A nanobody against a glutathione transferase

A tryptophan on one of the target's helices offers a broad aromatic face, with a phenylalanine and a lysine each about a turn away. The target is a glutathione transferase from Ecdysozoa, possibly a single domain of it, and the binder is a 120-residue nanobody. Structures and binding outcomes throughout come from computation, not measurement.

Target sequence: MVNYKLTYFNVTGLAEPIRLLLHQSGIKFEDIRFDFEEWPKIKPTTPLGQVPVLEIDGKPFVQSKAIARFIARKNN

Starting nanobody: QVQLQESGGGSVQAGGSLRLSCVASGSDFSIVIFDWYRQAPGKQRELVAGIYGRDKTYYGDFVKGRFTISRDNAKNTVYLQMDSLKPEDTAVYYCAALARISLFTYQDYWGHGTQVTVSS

Folding the sequences together gives this model.
Amino acid sequence: MVNYKLTYFNVTGLAEPIRLLLHQSGIKFEDIRFDFEEWPKIKPTTPLGQVPVLEIDGKPFVQSKAIARFIARKNN
Amino acid sequence: QVQLQESGGGSVQAGGSLRLSCVASGSDFSIVIFDWYRQAPGKQRELVAGIYGRDKTYYGDFVKGRFTISRDNAKNTVYLQMDSLKPEDTAVYYCAALARISLFTYQDYWGHGTQVTVSS
């Protein structure tokens, strides 16, 4: 079983394309949310100082467009 | 793209004050968090202060009320007022900013740093 973990801000409403795509694809994922004051603690864990970050079996991916295309291909 | 430029560093005697500034420039960005970090020789870089929203702030434990962060949104500028300076505050001070660069993507940016030297 492939483990998906998404790290992104704790925002209300529609958050970002990767989470929506994961939900629409029926992919279970760990949804790690953080508030703005927590950014200094999260920043060192991000490979390029960029969010969102998708981890696939522990490997981080930060290019949201490439991640979205990858998920779309797996569902097609 | 976002560029950060620090200013206001220099040398002061212990007990003195300095005010650091950092200006964000570029196109198609909005800053959601400004941070100040510092790094002394041989030490790890550490958080000094951060500001987000209109007036929400956080500080590193060592600050103990001696430093105050503020921002001027019209100028895309963050300030660090440093009072009651001690020799152990000697470090390179870095401005950092988390910018929203698209509808869903945030990117961290760093300045080049400004030297602060506090002599006893």
């Amino acid at each position: 079983m492939v483990n998906y973990k998404l790290t992104y801000f704790n925002v209300t409403g529609l958050a970002e394309p990767i989470r929506l795509l994961l939900h629409q694809s029926g992919i279970k994922f760990e949804d790690i949310r953080f508030d703005f004051e927590e950014w200094p603690k999260i920043k060192p864990t991000t490979p390029l100082g960029q969010v969102p970050v998708l981890e696939i079996d522990g490997k981080p991916f930060v290019q949201s467009k490439a991640i979205a295309r990858f998920i779309a291909r797996k569902n097609n | 793209q976002v560029q950060l430029q620090e200013s206001g560093g220099g040398s002061v005697q212990a007990g003195g004050s300095l005010r650091l500034s950092c200006v964000a420039s570029g196109s198609d960005f909005s800053i959601v968090i400004f941070d100040w970090y510092r790094q002394a020789p041989g030490k790890q870089r550490e958080l000094v202060a951060g500001i987000y929203g209109r007036d929400k702030t956080y500080y590193g434990d060592f600050v103990k009320g001696r430093f105050t962060i503020s921002r001027d949104n019209a100028k895309n500028t963050v300030y660090l007022q440093m009072d009651s300076l001690k020799p152990e505050d000697t470090a390179v001070y870095y401005c950092a900013a988390l910018a929203r660069i698209s509808l869903f993507t945030y990117q961290d940016y760093w300045g080049h740093g400004t030297q602060v030297t506090v002599s006893s």

Numbering is sequential along each chain, with no antibody scheme applied. The target's tryptophan is Trp39, and the binder's Ile33, Leu98 and Asp108 gather around it. The target's Lys43 forms salt bridges with the binder's Asp35 and Asp108, while Tyr52 and Tyr58 of CDR2 lie against the same helix. Binder residues 104 to 108, in CDR3, run along the target's Tyr8 and Phe9 and the loop holding Gly49 to Val51. Every mutation is in the binder, and each design is made from and compared with the baseline, the best design so far.

The first design combines Y52D, L98A and Y106Q, and is a much poorer predicted binder. It has no reliable pose, so its contacts cannot be read. In the baseline, the replaced residues cover the target's Phe36, Trp39, Tyr8 and Phe9. Smaller or more polar substitutes probably leave these rings poorly covered, and the starting sequence remains the baseline.

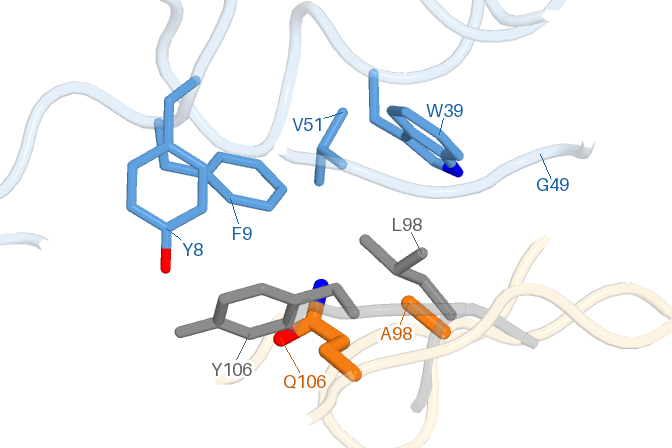
Y106Q and L98A overlaid on the baseline pose near the target's Tyr8, Phe9 and Trp39, with old side chains gray, new ones orange and target residues blue. The close-ups each come from a single predicted structure, whose polar contacts are dashed; the discussion ignores those that don't recur across predictions.

With Y58P, F104M and Y106K, computed binding goes down sharply. The binder's Tyr58 normally rests on the target's Glu37 and Pro40, and its Phe104 on Glu16 and Pro17. Three aromatic rings go at once, and proline also constrains the backbone. Any of these could explain why no clear binding mode emerges.

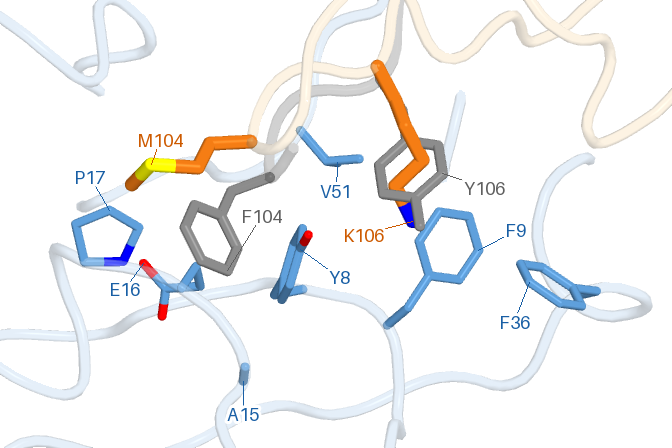
Y106K and F104M overlaid on the baseline pose beside the target's Tyr8, Phe9, Glu16 and Pro17.

D35S, Y58Q and L98D together are predicted to weaken binding greatly, leaving the nanobody's placement uncertain. Serine cannot reproduce the salt bridge from the binder's Asp35 to the target's Lys43. Glutamine and aspartate meanwhile put polar groups where tyrosine met the target's Pro40 and leucine met its Phe9 and Trp39.

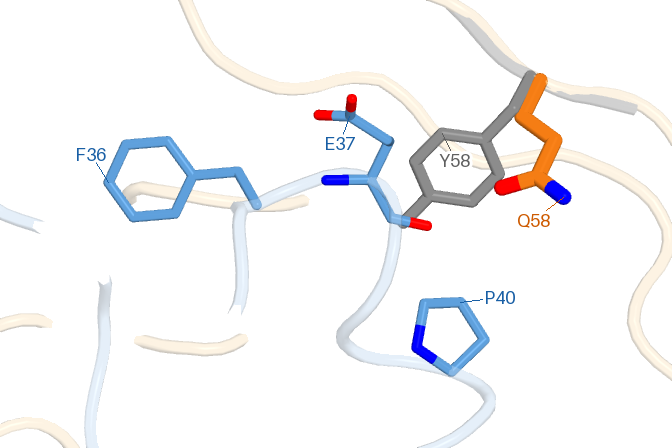
Y58Q overlaid on the baseline pose near the target's Phe36, Glu37 and Pro40.

For I33P, Y106R and D108E, predicted affinity decreases steeply and no dependable pose is found. The binder's Ile33 ordinarily touches the target's Phe36 and Trp39, and proline could distort that part of CDR1. Glutamate keeps the charge that pairs with the target's Lys43 but lengthens its reach, while arginine brings charge to a largely nonpolar patch.

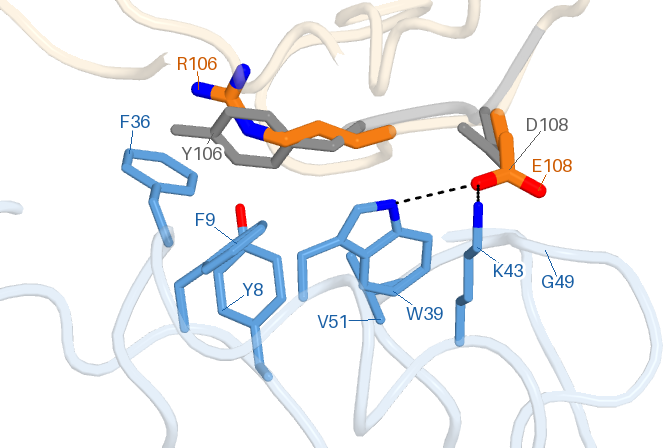
Y106R and D108E with the target's Tyr8, Phe9, Trp39 and Lys43.

The next design carries Y58D, L98I and Y106E, and the modelled interaction gets far weaker, with no settled geometry. Isoleucine is a modest change from leucine, but the other mutations exchange rings for acids. One falls beside the target's acidic Glu37 and the other against its Phe9 and Val51, where burying a charge is likely to be costly.

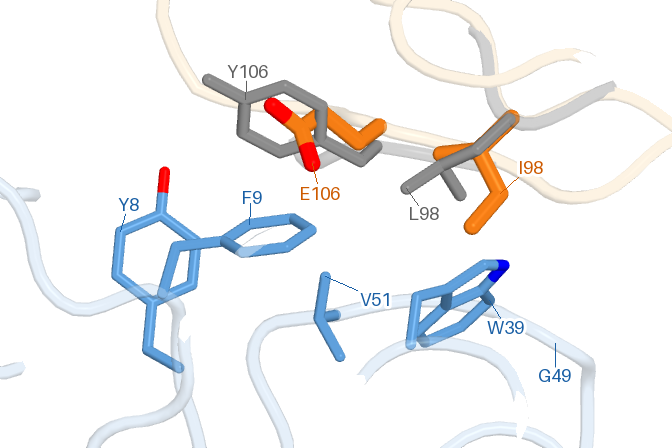
Y106E and L98I overlaid on the baseline pose near the target's Phe9, Trp39 and Val51.

Y52W, L98G and Y106E give a far poorer predicted binder that cannot be placed with confidence. Tryptophan keeps an aromatic face for the target's Phe36 but lacks the tyrosine hydroxyl, the likely donor in the hydrogen bond to Glu37. Glycine removes the side chain that met the target's Trp39, and glutamate again replaces the ring at binder position 106.

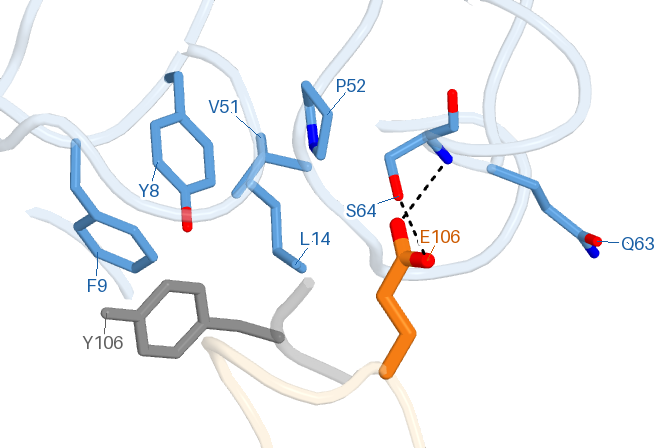
Y106E among the target's Tyr8, Phe9, Val51 and Pro52.

When Y58N, L98Y and Q107L are combined, computed binding goes down a long way and the pose is unresolved. The binder's Gln107 hydrogen-bonds to the target's Gln50 and to the backbone of Leu48 and Gly49, which a leucine side chain cannot do. Tyrosine may also crowd the target's Phe9 and Trp39, and asparagine offers its Pro40 little surface.

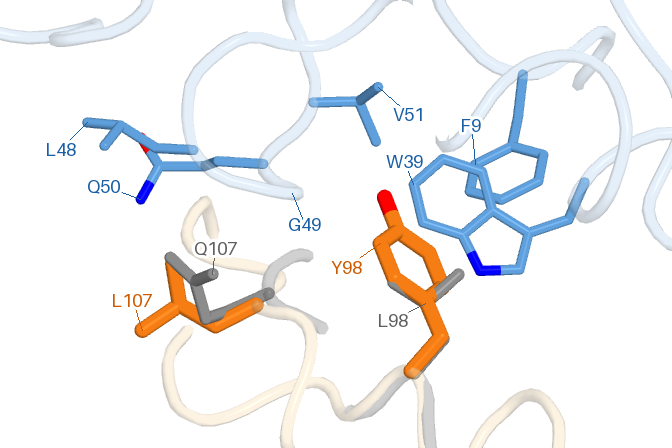
L98Y and Q107L overlaid on the baseline pose near the target's Phe9, Trp39 and Gln50.

The set D35I, Y52M and F104L is predicted to weaken binding severely. All three substitutes are hydrophobic, yet no convincing complex forms. Isoleucine removes a charged partner of the target's Lys43, and methionine and leucine replace flat rings that lay on its Phe36 and Pro17. Hydrophobicity alone seems a poor stand-in for shape and charge pairing.

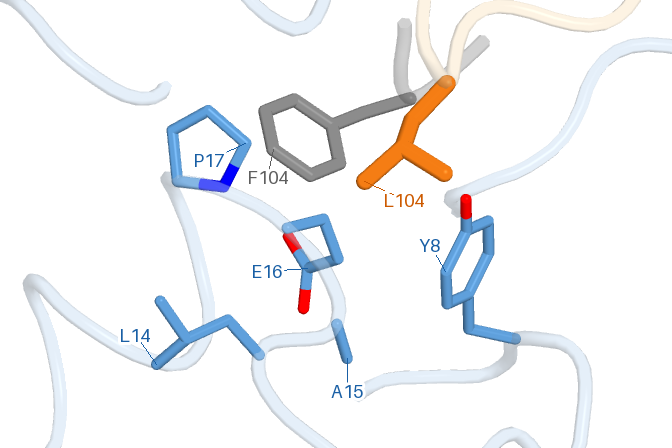
F104L overlaid on the baseline pose beside the target's Tyr8, Glu16 and Pro17.

With Y52F, T105S and Y106P, predicted affinity decreases greatly and the binding mode is undefined. The first two trim only a hydroxyl near the target's Glu37 and a methyl near its Gln50. Proline is the strongest suspect, because it removes both a ring and the amide hydrogen where the binder's main chain pairs with that of the target's Val51.

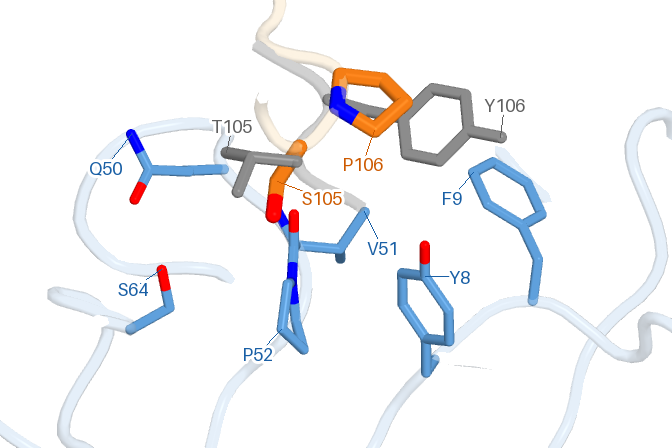
Y106P and T105S overlaid on the baseline pose near the target's Tyr8, Gln50 and Val51.

D55N, A99G and F104Y yield a better predicted binder, which becomes the baseline. The binder's Tyr104 does what phenylalanine did, lying on the target's Glu16 and Pro17 and making a backbone hydrogen bond to Tyr8. Binder positions 55 and 99 have no persistent target contact before or after, so the contacts do not explain the gain.

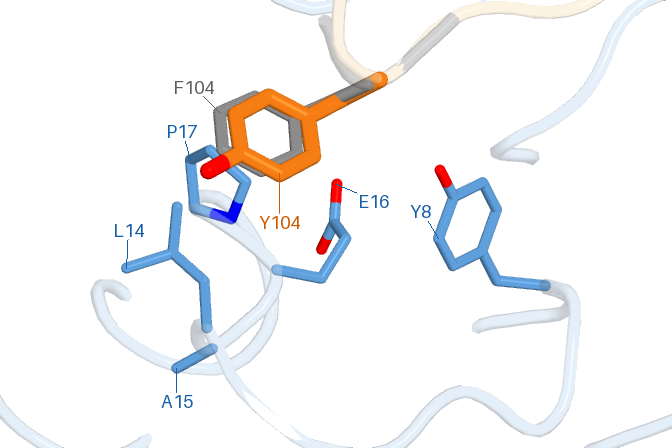
F104Y beside the target's Tyr8, Glu16 and Pro17.

On this baseline, Y58M, Y104R and Y106R make the modelled interaction much weaker, with no trustworthy pose. Arginine at binder position 104 might be expected to pair with the target's Glu16, but no such benefit is evident. Flexible chains probably cannot replace the rings that lay on the target's Pro40, Pro17 and Phe9.

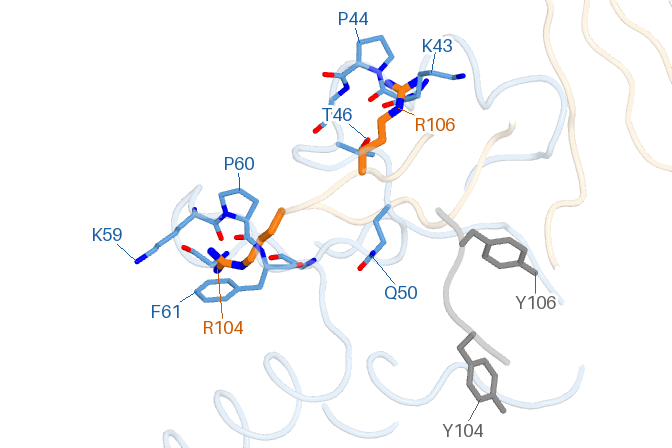
Y104R and Y106R overlaid on the baseline pose, with target residues including Lys43, Gln50 and Phe61.

Combining Y52F, Y104Q and T105P sends computed binding far down and leaves the docking ambiguous. Phenylalanine forfeits a side-chain hydrogen bond to the target's Glu37, and glutamine withdraws the ring from its Pro17. Proline may bend CDR3 between the binder residues that hydrogen-bond to the target's Tyr8 and Val51.

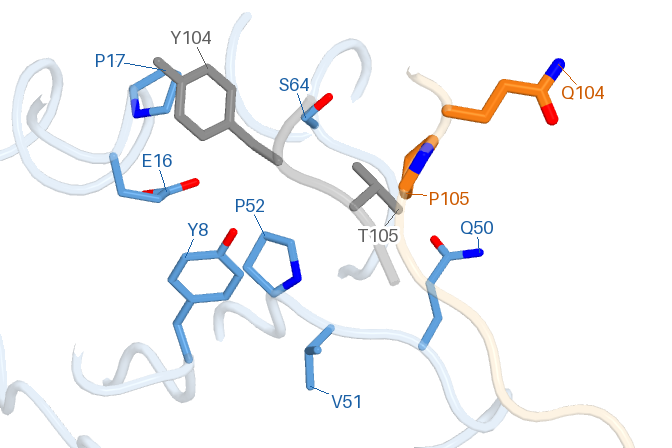
Y104Q and T105P overlaid on the baseline pose near the target's Tyr8, Pro17 and Gln50.

The design with Y58K, L98W and D108E is a much poorer predicted binder, without a well-defined pose. Lysine could in principle pair with the target's Glu37, but it gives up the ring on Pro40. The other mutations both enlarge side chains that touch the target's Trp39, so crowding is a plausible contributor.

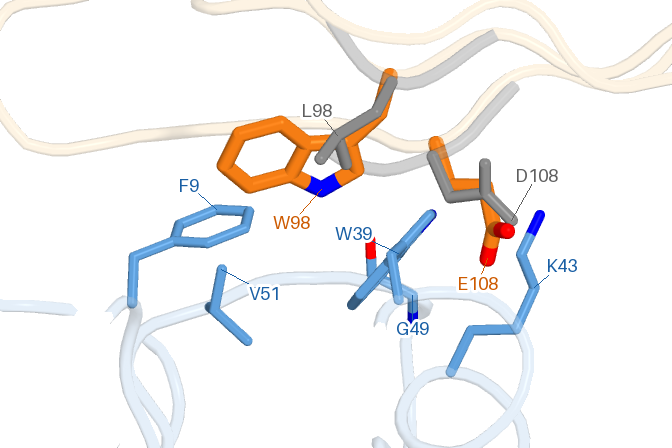
D108E and L98W overlaid on the baseline pose near the target's Phe9, Trp39 and Lys43.

For Y58V, L98D and D108T, predicted affinity decreases, and the baseline stands. Here a pose survives. The binder's Thr108 keeps the main-chain hydrogen bond to the target's Gly49 but loses the salt bridge to Lys43. The binder's Asp98 picks up a bridge to that lysine and hydrogen-bonds to Trp39, while giving up the contact with Phe9.

The binder's Val58 only grazes the target's Pro40, and its Ile33 leaves Trp39. Its Tyr37 gains contacts at the target's Pro40 and Pro44, but its CDR3 loosens around Leu48 and Gln50. Charge pairing can thus be supplied from another position, though the new contacts apparently do not repay the lost ones.

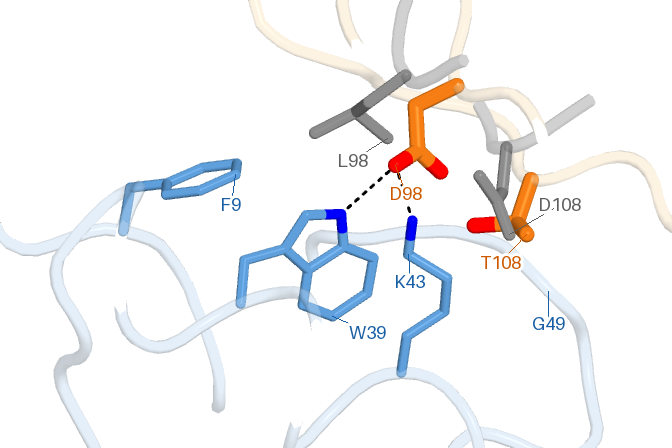
D108T and L98D with the target's Phe9, Trp39, Lys43 and Gly49.

I33V, Y106G and Q107Y are predicted to weaken binding drastically, and no credible pose remains. Valine shortens the side chain that meets the target's Phe36 and Trp39, and glycine strips away the ring on its Tyr8, Phe9 and Val51. A tyrosine one position along probably cannot substitute, since neighbouring side chains in an extended segment point in different directions.

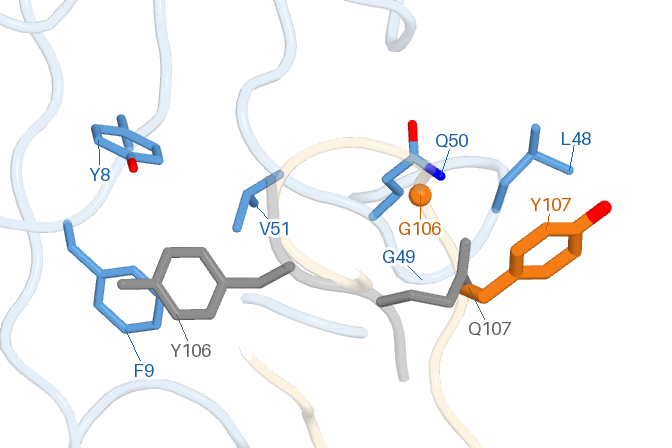
Y106G and Q107Y overlaid on the baseline pose near the target's Tyr8, Phe9, Gln50 and Val51.

With Y104F, T105D and Q107R, the modelled interaction gets stronger, and all three are carried forward. Where threonine touched the target's Gln50, the binder's Asp105 contacts Gln63 and Ser64, hydrogen-bonding to both the side chain and backbone of the serine. A carboxylate suits such paired donors, making this the likeliest source of the gain, though it is not tested alone.

The restored Phe104 of the binder keeps its hydrogen bond to the target's Tyr8 and lies on Ala15 and Pro17. The binder's Arg107 rests against the target's Gln50 without glutamine's hydrogen bonds, which therefore appear dispensable in this setting.

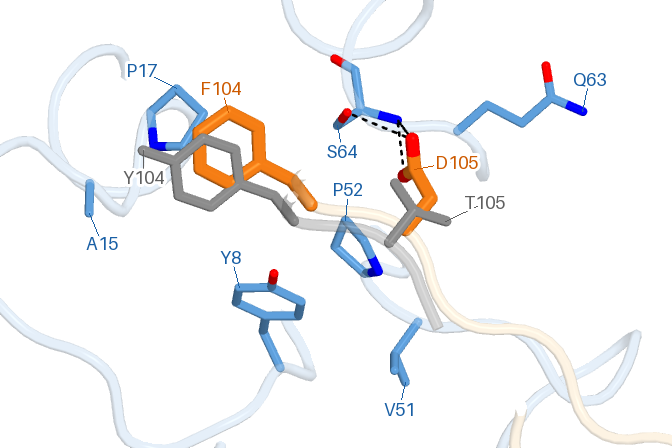
Y104F and T105D near the target's Tyr8, Pro17, Gln63 and Ser64.

D28S, V32T and S102G come next, and predicted affinity increases, making this the baseline. The binder's Thr32 settles against the target's Phe36, whereas valine had no lasting contact. Binder positions 28 and 102 make no stable contact in either form. The added packing may help, but so might altered charge or loop flexibility.

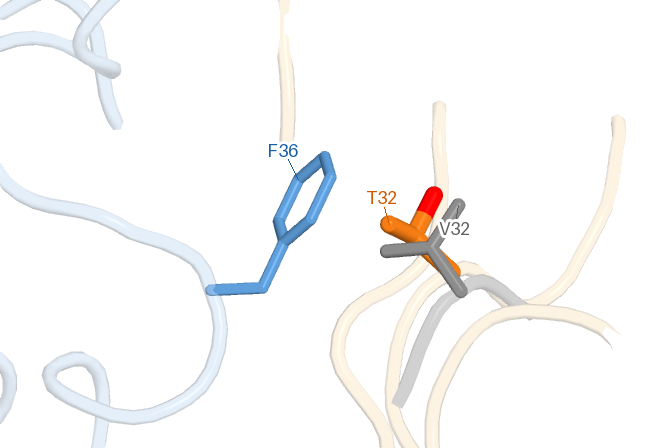
V32T beside the target's Phe36.

With Y58E, L98Y and D105L, computed binding goes down steeply and the pose becomes unreliable. Leucine cannot accept the hydrogen bonds that the binder's Asp105 received from the target's Ser64. Glutamate brings like charge toward the target's Glu37, and tyrosine adds bulk beside its Trp39, so the loss may have several causes.

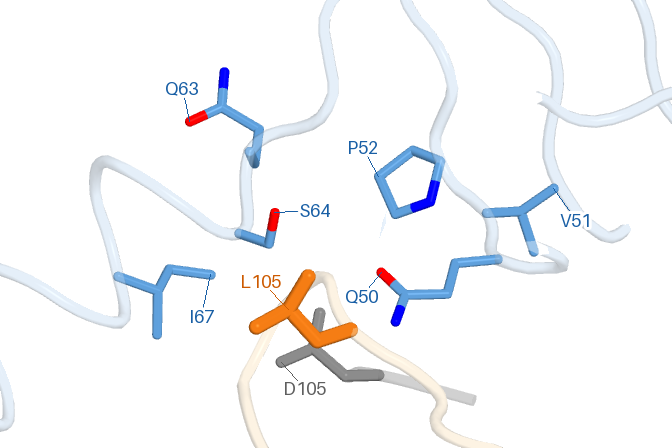
D105L near the target's Gln50, Gln63 and Ser64.

The best design overall is the one completed by D28S, V32T and S102G, which also carries D55N, A99G, T105D and Q107R. It is a far better predicted binder than the starting nanobody, and its interface is modelled with confidence.

Final nanobody: QVQLQESGGGSVQAGGSLRLSCVASGSSFSITIFDWYRQAPGKQRELVAGIYGRNKTYYGDFVKGRFTISRDNAKNTVYLQMDSLKPEDTAVYYCAALGRIGLFDYRDYWGHGTQVTVSS

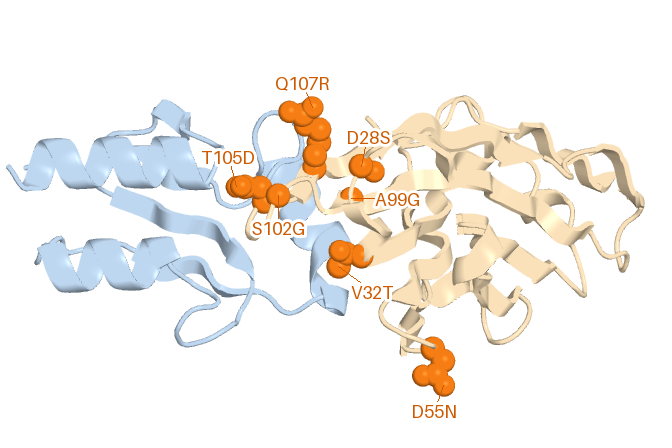
The final complex, with the target pale blue, the binder pale orange and side chains that differ from the start shown as orange spheres.

The predictions favor a binder that covers the target's exposed rings and supplies its polar groups with partners. Around the target's Phe36, Trp39 and Pro40, that means isoleucine at binder position 33, leucine at 98, tyrosines at 52 and 58, and possibly threonine at 32. Aspartates at binder positions 35 and 108 pair with the target's Lys43.

In CDR3, the predictions favor phenylalanine or tyrosine at 104 over the target's Pro17, aspartate at 105 for its Ser64, and tyrosine at 106 against its Tyr8, Phe9 and Val51. Arginine is accommodated at 107, and the binder's main chain should stay free to hydrogen-bond to the target's Tyr8, Gly49 and Val51. They disfavor replacing the interface rings with charged, flexible or small side chains, resizing Leu98, removing the acids that meet the target's Lys43, and putting proline in contacting segments. Because the mutations always come in groups, these preferences are inferences from recurring patterns, and none is established for a single residue.